The target is a DNA-binding protein from Novosphingobium umbonatum.

Target sequence: MGLPMKQEAALESQNHLMKTEEAGRYLGLSSSLLNKLRLTGGGPVFVRLAGRAIRYRKADLDAWVNASVMASTSAYPESTGAAA

Starting binder: LSEFVKENLDIFEKQLSDEEKEIFYDFLSFIKEENPKLFLEALENGESKEFEEYLNEKEEEYKKEDEKLYKKFKKARKLLKKFIKFLKKNQ

This is the structural model for those sequences.
Amino acid sequence: MGLPMKQEAALESQNHLMKTEEAGRYLGLSSSLLNKLRLTGGGPVFVRLAGRAIRYRKADLDAWVNASVMASTSAYPESTGAAA
Amino acid sequence: LSEFVKENLDIFEKQLSDEEKEIFYDFLSFIKEENPKLFLEALENGESKEFEEYLNEKEEEYKKEDEKLYKKFKKARKLLKKFIKFLKKNQ
């Protein structure tokens, strides 16, 4: 009864639990930047498992990317100094 | 984290190799999550005796279980000490 582990991989295509290194490869970012964002805030949602294990779900990485999309340059507060 | 700490992280990290940054941020994020009060106090006021005891306990844990993690944690402790000194210098 040696079922292949690939069965779970197919079901996990959207919710696959990635280690920080893998998440970095997926996003095109370094693992140190993801580590920094966990410290400073502003990074993707992550999952902390028993003790020290950090994992990222693909869906949460995709959501973070989508929230980071700039809608237009006018959403950038370029003229904040003129608000008198 | 305060804006002062974040700005000084950006400056301090320029002195670190890629490996050192990975170790530094990985362990600091874990320490902050596990003991946020002690960690934040250490950044503001320097390492308390209680914080040093916590770090000693974690180091002993790693030494017993994982030699590679132990060596990385020792390096992270040195970097954290340097960063705390860096913050005090720039107050």
């Amino acid at each position: 009864m040696g079922l292949p582990m690939k069965q779970e991989a197919a079901l996990e295509s959207q919710n696959h639990l990635m280690k920080t290194e893998e998440a970095g490869r997926y996003l095109g970012l370094s693992s140190s930047l993801l580590n920094k964002l966990r410290l400073t805030g502003g990074g993707p949602v992550f999952v902390r498992l028993a003790g020290r294990a950090i994992r990222y779900r693909k869906a949460d990485l995709d959501a973070w990317v989508n929230a980071s999309v700039m809608a237009s340059t006018s959403a950038y507060p370029e003229s904040t100094g003129a608000a008198a | 984290l305060s804006e002062f700490v974040k700005e000084n992280l950006d400056i301090f990290e320029k002195q670190l190799s890629d490996e050192e940054k990975e170790i530094f941020y990985d362990f600091l994020s874990f320490i902050k999550e596990e003991n946020p009060k002690l960690f934040l106090e250490a950044l503001e006021n320097g390492e308390s005796k209680e914080f040093e005891e916590y770090l000693n306990e974690k180091e002993e844990e790693y030494k017993k279980e994982d030699e590679k993690l132990y060596k990385k944690f020792k390096k992270a402790r040195k970097l954290l000490k340097k960063f705390i000194k860096f913050l005090k210098k720039n107050q």

Every structure and outcome here is computed, with effects on binding judged from modelled interfaces rather than measured.

## Design 1: Positions 15, 29, 32 and 40

We begin with Gln15Asn + Ser29Asp + Lys32Glu + Leu40Glu. In the binder's second helix, Ser29 rests against target Arg38 and Leu39, while Lys32 touches Leu39 and hydrogen-bonds to its backbone. The other two make no lasting contact.

The combination is predicted to impair binding, and the model finds no reliable placement. Glutamate cannot donate lysine's hydrogen bond, which may contribute.

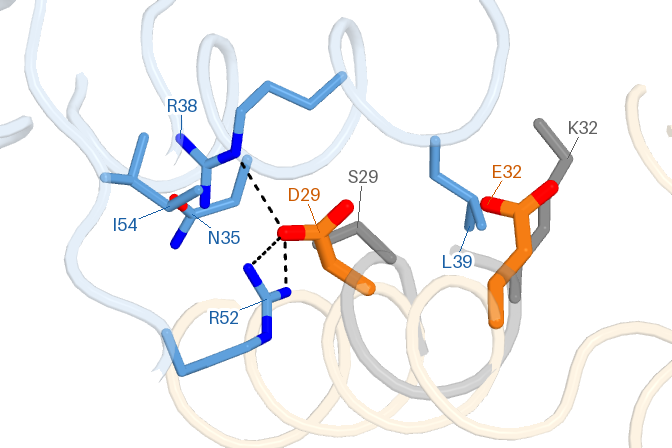
Ser29Asp and Lys32Glu near target Arg38 and Leu39, with old side chains gray, new ones orange and target residues blue. Dashes in these pictures mark polar contacts in a single prediction; a bond that most other predictions lack is treated as absent in the text.

## Design 2: Positions 22, 30, 39 and 62

Next comes Glu22Pro + Phe30Leu + Phe39Leu + Tyr62Ile. Glu22 hydrogen-bonds to target Ser31 and, through backbone, Asn35. Phe30 lies against target Arg48 and Arg52, Phe39 meets target Leu39, and Tyr62 grazes Arg52.

This design comes out behind in the prediction, with no dependable pose. Proline could strain helix 2, but three aromatic rings also disappear.

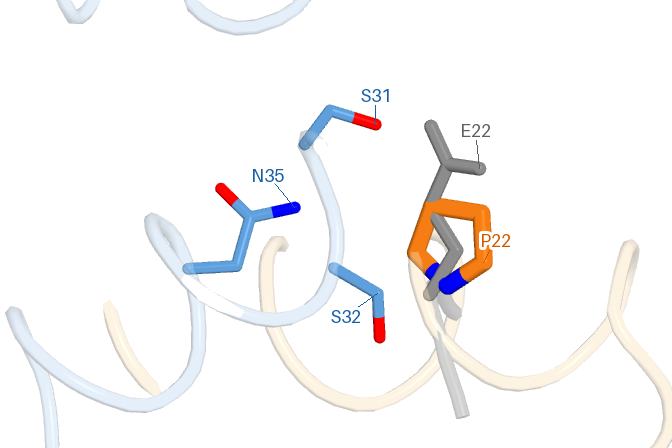
Glu22Pro beside target Ser31, Ser32 and Asn35.

## Design 3: Position 33

Glu33Arg reverses a charge in helix 2, where the glutamate forms a salt bridge with target Arg48.

Predicted binding hardly changes. The arginine still leans on Arg48 despite their like charges, suggesting that this bridge contributes little.

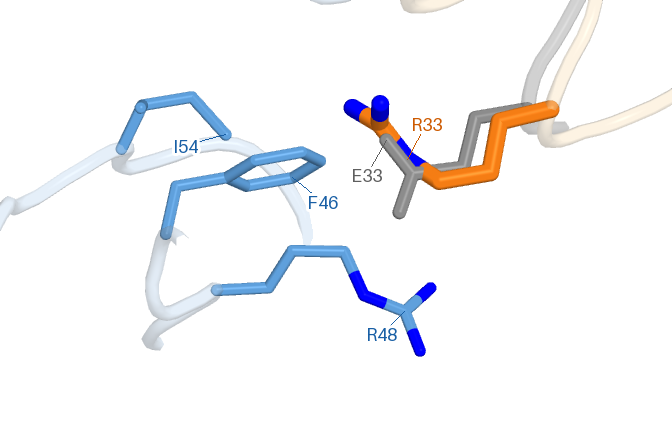
Glu33Arg with target Phe46, Arg48 and Ile54.

## Design 4: Position 29

Ser29Ala removes a hydroxyl from the residue nestled against target Arg38 and Leu39.

By the model, this design is more likely to bind, and it becomes the running best. Alanine keeps both neighbours, although binder Glu22 now sits near the like-charged target Glu21. A methyl probably suits this close, partly nonpolar spot, and alanine also favors helices.

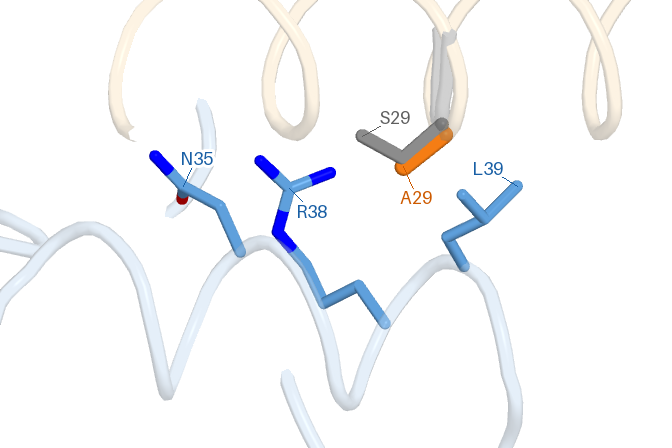
Ser29Ala beside target Asn35, Arg38 and Leu39.

## Design 5: Position 34

Glu34Asp shortens another helix 2 acid that pairs with target Arg48.

The prediction is level with the running best. Aspartate makes no persistent contact, so this bridge also appears dispensable.

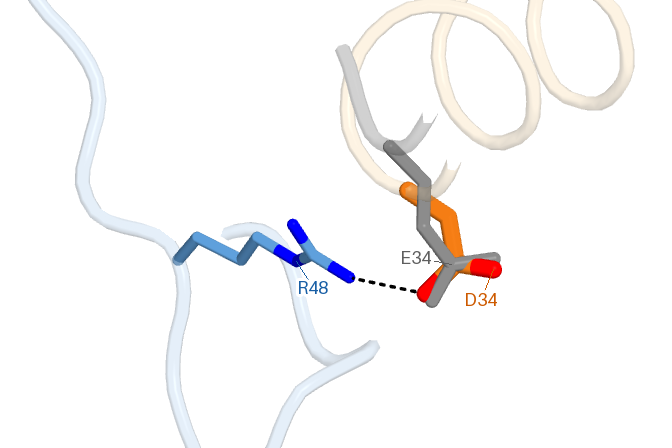
Glu34Asp near target Arg48.

## Design 6: Position 26

Asp26Gln neutralizes the helix 2 residue that forms a salt bridge with target Arg38.

The edit is predicted to impair binding severely. Glutamine merely brushes target Asn35. Binder Glu22 trades its bond with Asn35 for one to the backbone of target Ser32, and binder Glu33 and Tyr62 let go of target Arg48 and Arg52. The short acid seems to anchor the helix.

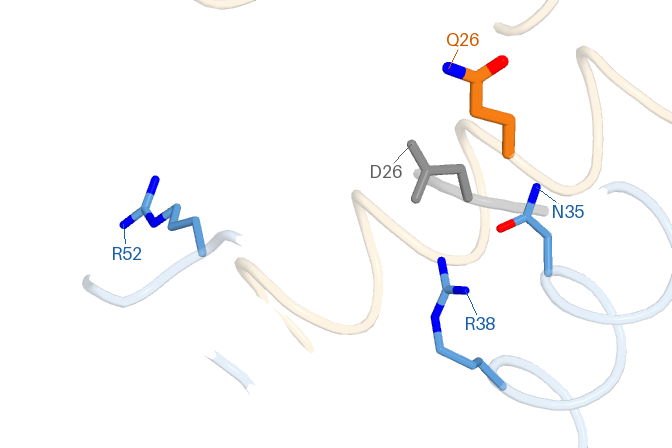
Asp26Gln with target Asn35, Arg38 and Arg52.

## Design 7: Position 69

Leu69Glu puts an acid in helix 5, where the leucine only skims target Arg52.

It comes out ahead in the prediction and joins Ala29 in the running best. The contact remains marginal and does not explain the gain, though longer-range attraction to the arginine is plausible.

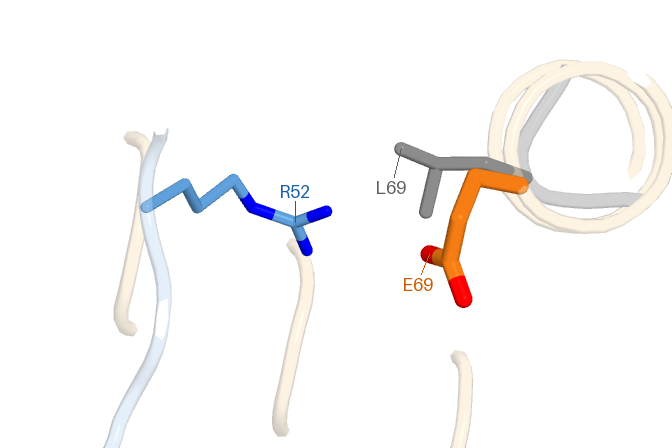
Leu69Glu near target Arg52.

## Design 8: Positions 13, 30, 32 and 33

Now consider Glu13Gln + Phe30Trp + Lys32Arg + Glu33Pro. Glu13, in helix 1, pairs with target Lys36, and Glu33 with target Arg48. Phe30 and Lys32 touch target Arg52 and Leu39, respectively.

The model makes this design much less likely to bind and cannot place it with confidence. Lost acids, a bulkier ring and a helix-disrupting proline are all possible causes.

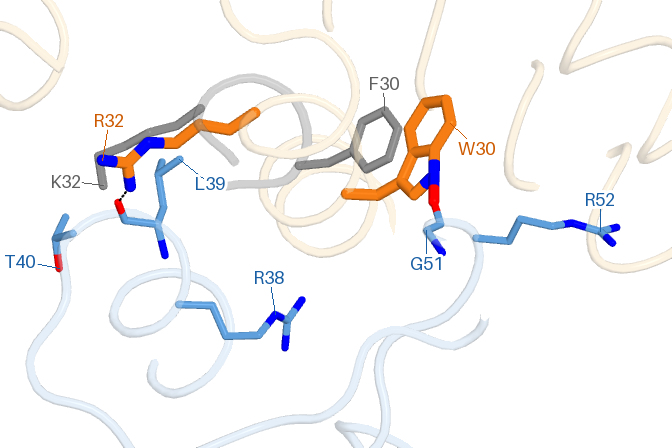
Phe30Trp and Lys32Arg near target Arg38, Leu39 and Arg52.

## Design 9: Positions 21, 29, 30 and 67

The edits are Lys21Ala + Ala29Asp + Phe30Tyr + Glu67Pro. Lys21 grazes target Ser32, Ala29 sits against target Arg38 and Leu39, and Phe30 meets target Arg52. Glu67, in helix 5, has no regular partner.

This set falls far behind in the prediction. Asp29 forms salt bridges with Arg38 and target Arg48 but leaves Leu39, while binder Glu33 loses Arg48. Tyr30 keeps Arg52. The new bridges may not repay the lost packing, or the proline may distort the fold.

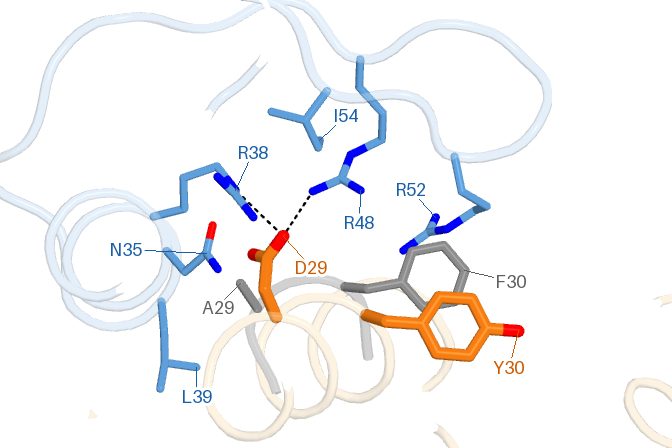
Ala29Asp and Phe30Tyr with target Arg38, Leu39, Arg48 and Arg52.

## Design 10: Position 30

Phe30Tyr alone adds a hydroxyl to the ring lying against target Arg52.

Predicted binding holds steady. Tyrosine touches both Arg52 and target Arg48, so either ring seems acceptable, and the previous loss probably involves the other edits.

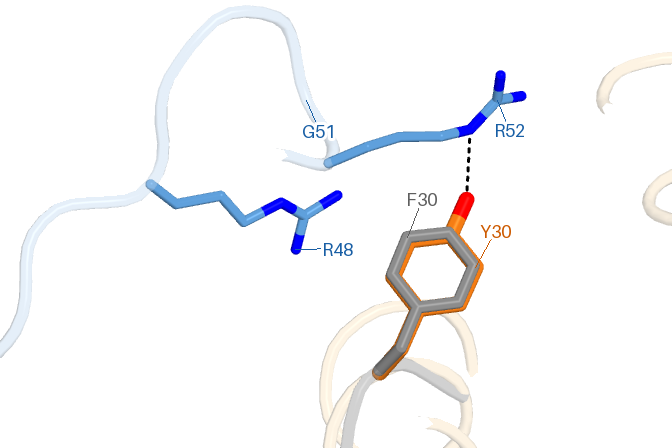
Phe30Tyr beside target Arg48, Gly51 and Arg52.

## Design 11: Position 68

Lys68Ser changes a helix 5 residue with no sustained target contact.

The model finds it about as likely to bind. Serine also stays clear of the target, which likely explains the indifference.

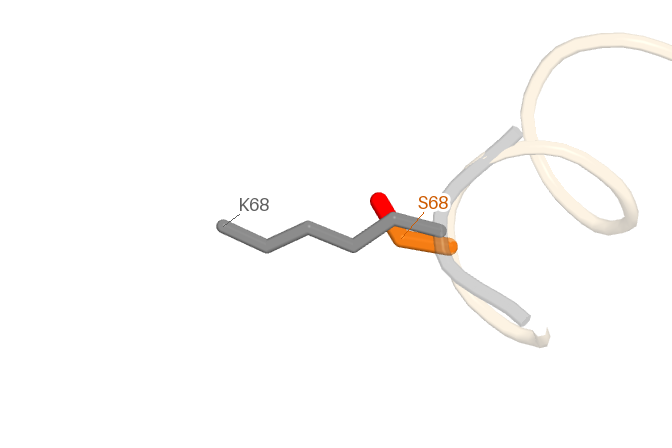
Lys68Ser, with no target residue close enough to draw.

## Design 12: Position 28

Leu28Gly removes a helix 2 side chain that presses against target Leu39.

Predicted binding is greatly impaired. Glycine scarcely reaches Leu39, and binder Glu22 loses contacts with target Ser31, Ser32 and Asn35. Lost hydrophobic packing and a looser helix could both matter.

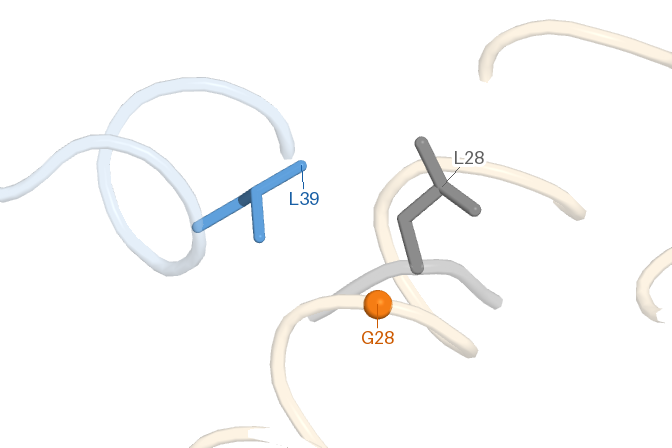
Leu28Gly next to target Leu39.

## Design 13: Position 28 again

Leu28Val replaces that same partner of target Leu39 with a shorter, branched side chain.

This too comes out far behind in the prediction. Valine still touches Leu39, but binder Glu22 shifts to a hydrogen bond with target Ser31 and releases target Asn35, while binder Glu33 loses target Arg48. Both replacements are smaller and poorer helix formers than leucine, so its reach and helical preference probably count.

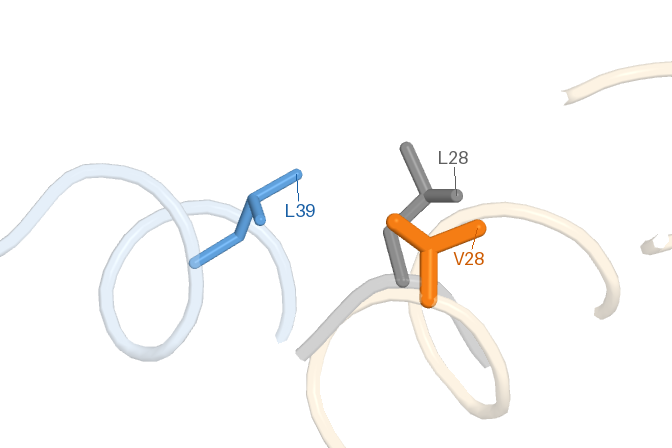
Leu28Val next to target Leu39.

## Design 14: Positions 9, 16, 18 and 22

Here we have Leu9Phe + Leu16Tyr + Asp18Glu + Glu22Tyr. Leu9, in helix 1, grazes target Leu39 and Thr40, and loop residue Leu16 has no lasting partner. In helix 2, Asp18 brushes target Ser32, while Glu22 touches target Ser31 and Ser32 and makes a backbone hydrogen bond with Asn35.

Together they are predicted to improve binding, and all enter the running best. Phe9 settles against Leu39, and the longer Glu18 hydrogen-bonds to Ser32, including its backbone. Tyr22 covers target Thr20, Ser31, Ser32 and Asn35, retaining the backbone bond, while Tyr16 stays unengaged. Fuller coverage is the likely benefit, though no single edit can take credit.

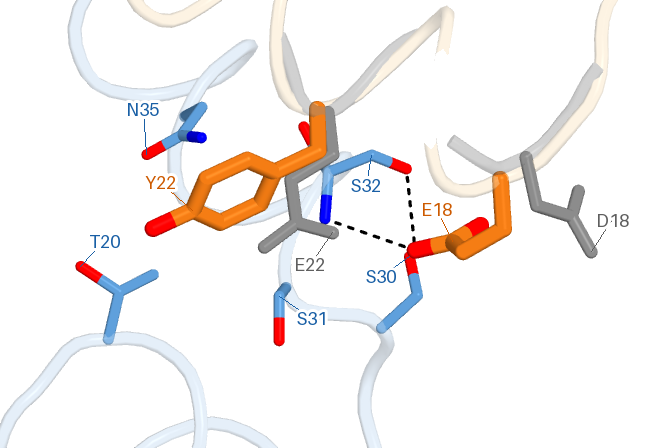
Asp18Glu and Glu22Tyr with target Thr20, Ser31, Ser32 and Asn35.

## Design 15: Position 40

Leu40Glu adds charge in helix 3, where the leucine makes no steady contact with the target.

The prediction is essentially unchanged. Glutamate finds no partner either, suggesting that it was not the main problem in design 1.

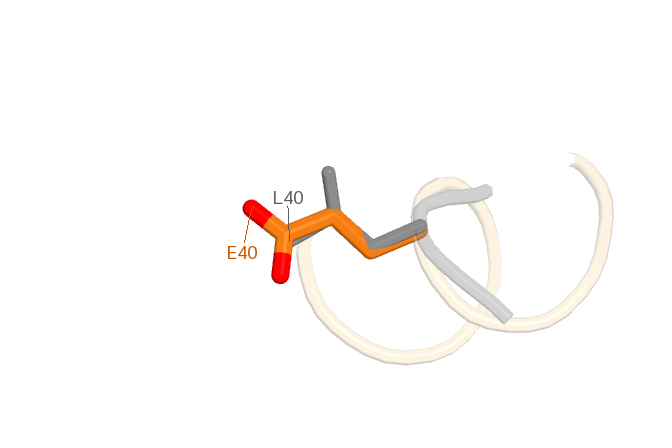
Leu40Glu, with no target residue within drawing range.

## Design 16: Positions 1, 32, 33 and 39

Take Leu1Ile + Lys32Arg + Glu33Asp + Phe39Met. Binder Leu1, Lys32 and Phe39 all touch target Leu39, with Lys32 bonding to its backbone. Leu1 also meets target Thr40, and Glu33 pairs with target Arg48.

By the model, the design is less likely to bind. Most contacts survive, and Arg32 adds a bond to the backbone of target Arg38. Ile1 loses Thr40, but binder Phe9 gains it. These contacts offer no clear explanation.

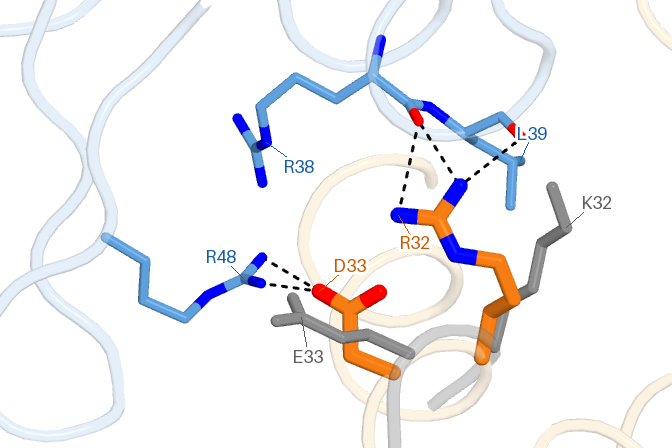
Lys32Arg and Glu33Asp near target Arg38, Leu39 and Arg48.

## Design 17: Positions 1, 6, 25 and 29

We turn to Leu1Ser + Lys6Ser + Tyr25Leu + Ala29Val. Leu1 and Lys6 touch target Thr40. Leu1, Tyr25 and Ala29 surround target Leu39, with Tyr25 also spanning target Asn35 and Lys36, and Ala29 meeting Arg38.

The predicted harm to binding is large, and no trustworthy pose emerges. Smaller side chains may uncover Leu39 and Thr40, while valine may crowd alanine's niche.

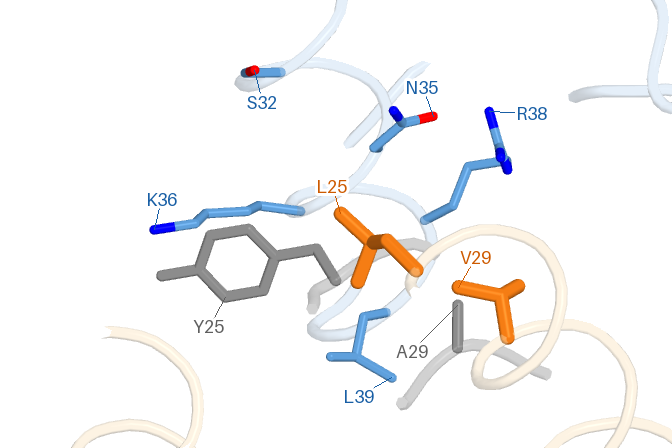
Tyr25Leu and Ala29Val with target Asn35, Lys36, Arg38 and Leu39.

## Design 18: Positions 6, 10, 18 and 22

This design carries Lys6Tyr + Asp10Ala + Glu18Gln + Tyr22Ile. Lys6 touches target Thr40, Asp10 pairs with target Lys36, and Glu18 bonds to target Ser32. Tyr22 spreads over target Thr20, Ser31, Ser32 and Asn35.

It is much less likely to bind, by the model, and its placement is uncertain. Losing the salt bridge and the broad ring together could be responsible.

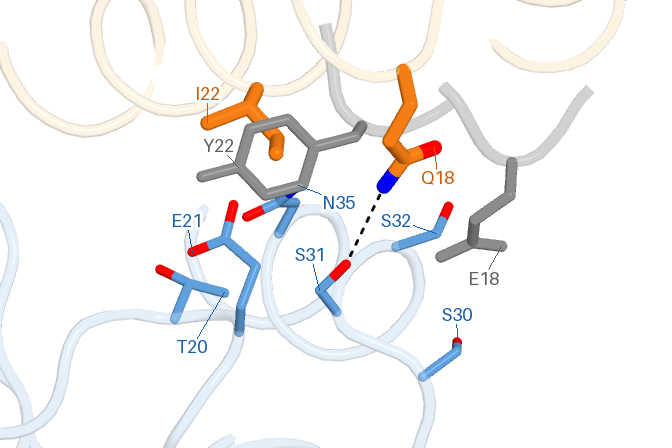
Glu18Gln and Tyr22Ile near target Thr20, Ser31, Ser32 and Asn35.

## What the target wants

The overall best is design 14, carrying Leu9Phe + Leu16Tyr + Asp18Glu + Glu22Tyr + Ser29Ala + Leu69Glu. It comes out far ahead of the start in the prediction, with a confidently modelled interface.

Final binder: LSEFVKENFDIFEKQYSEEEKYIFYDFLAFIKEENPKLFLEALENGESKEFEEYLNEKEEEYKKEDEKEYKKFKKARKLLKKFIKFLKKNQ

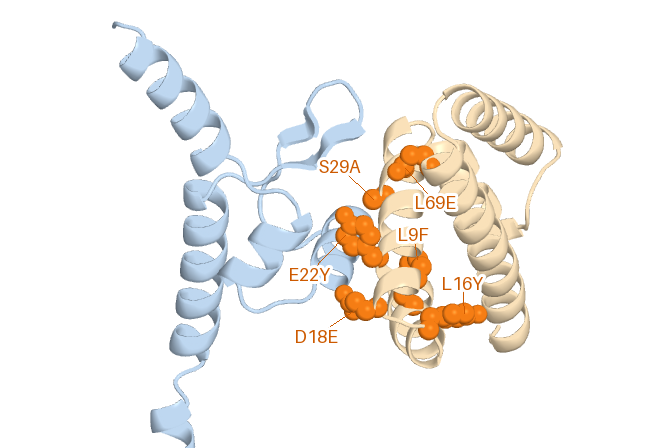
The whole final complex, with the target pale blue, the binder pale orange and side chains changed from the start as orange spheres.

The predictions favor a snug, mostly nonpolar cradle around target Leu39. Single edits support leucine at binder position 28 and alanine at 29. Binder Leu1, Phe9, Tyr25, Lys32 and Phe39 complete the cradle, though they were changed only in groups.

Around it, the predictions favor acids facing the target's positive charges, above all binder Asp26 against Arg38. Binder Asp10 and Glu13 pair with target Lys36, and Glu65 with target Arg52, while Glu69 helps for less clear reasons. Individual bridges to target Arg48 seem optional, and binder position 30 accepts phenylalanine or tyrosine. Near target Ser31 and Ser32, the favored combination includes a broad ring at binder position 22 and a far-reaching hydrogen-bond acceptor at 18.

The predictions argue most clearly against shrinking binder Leu28 or replacing Asp26 with glutamine. With less certainty, since these edits came in groups, they also discourage helical prolines and anything bulkier than alanine at binder position 29.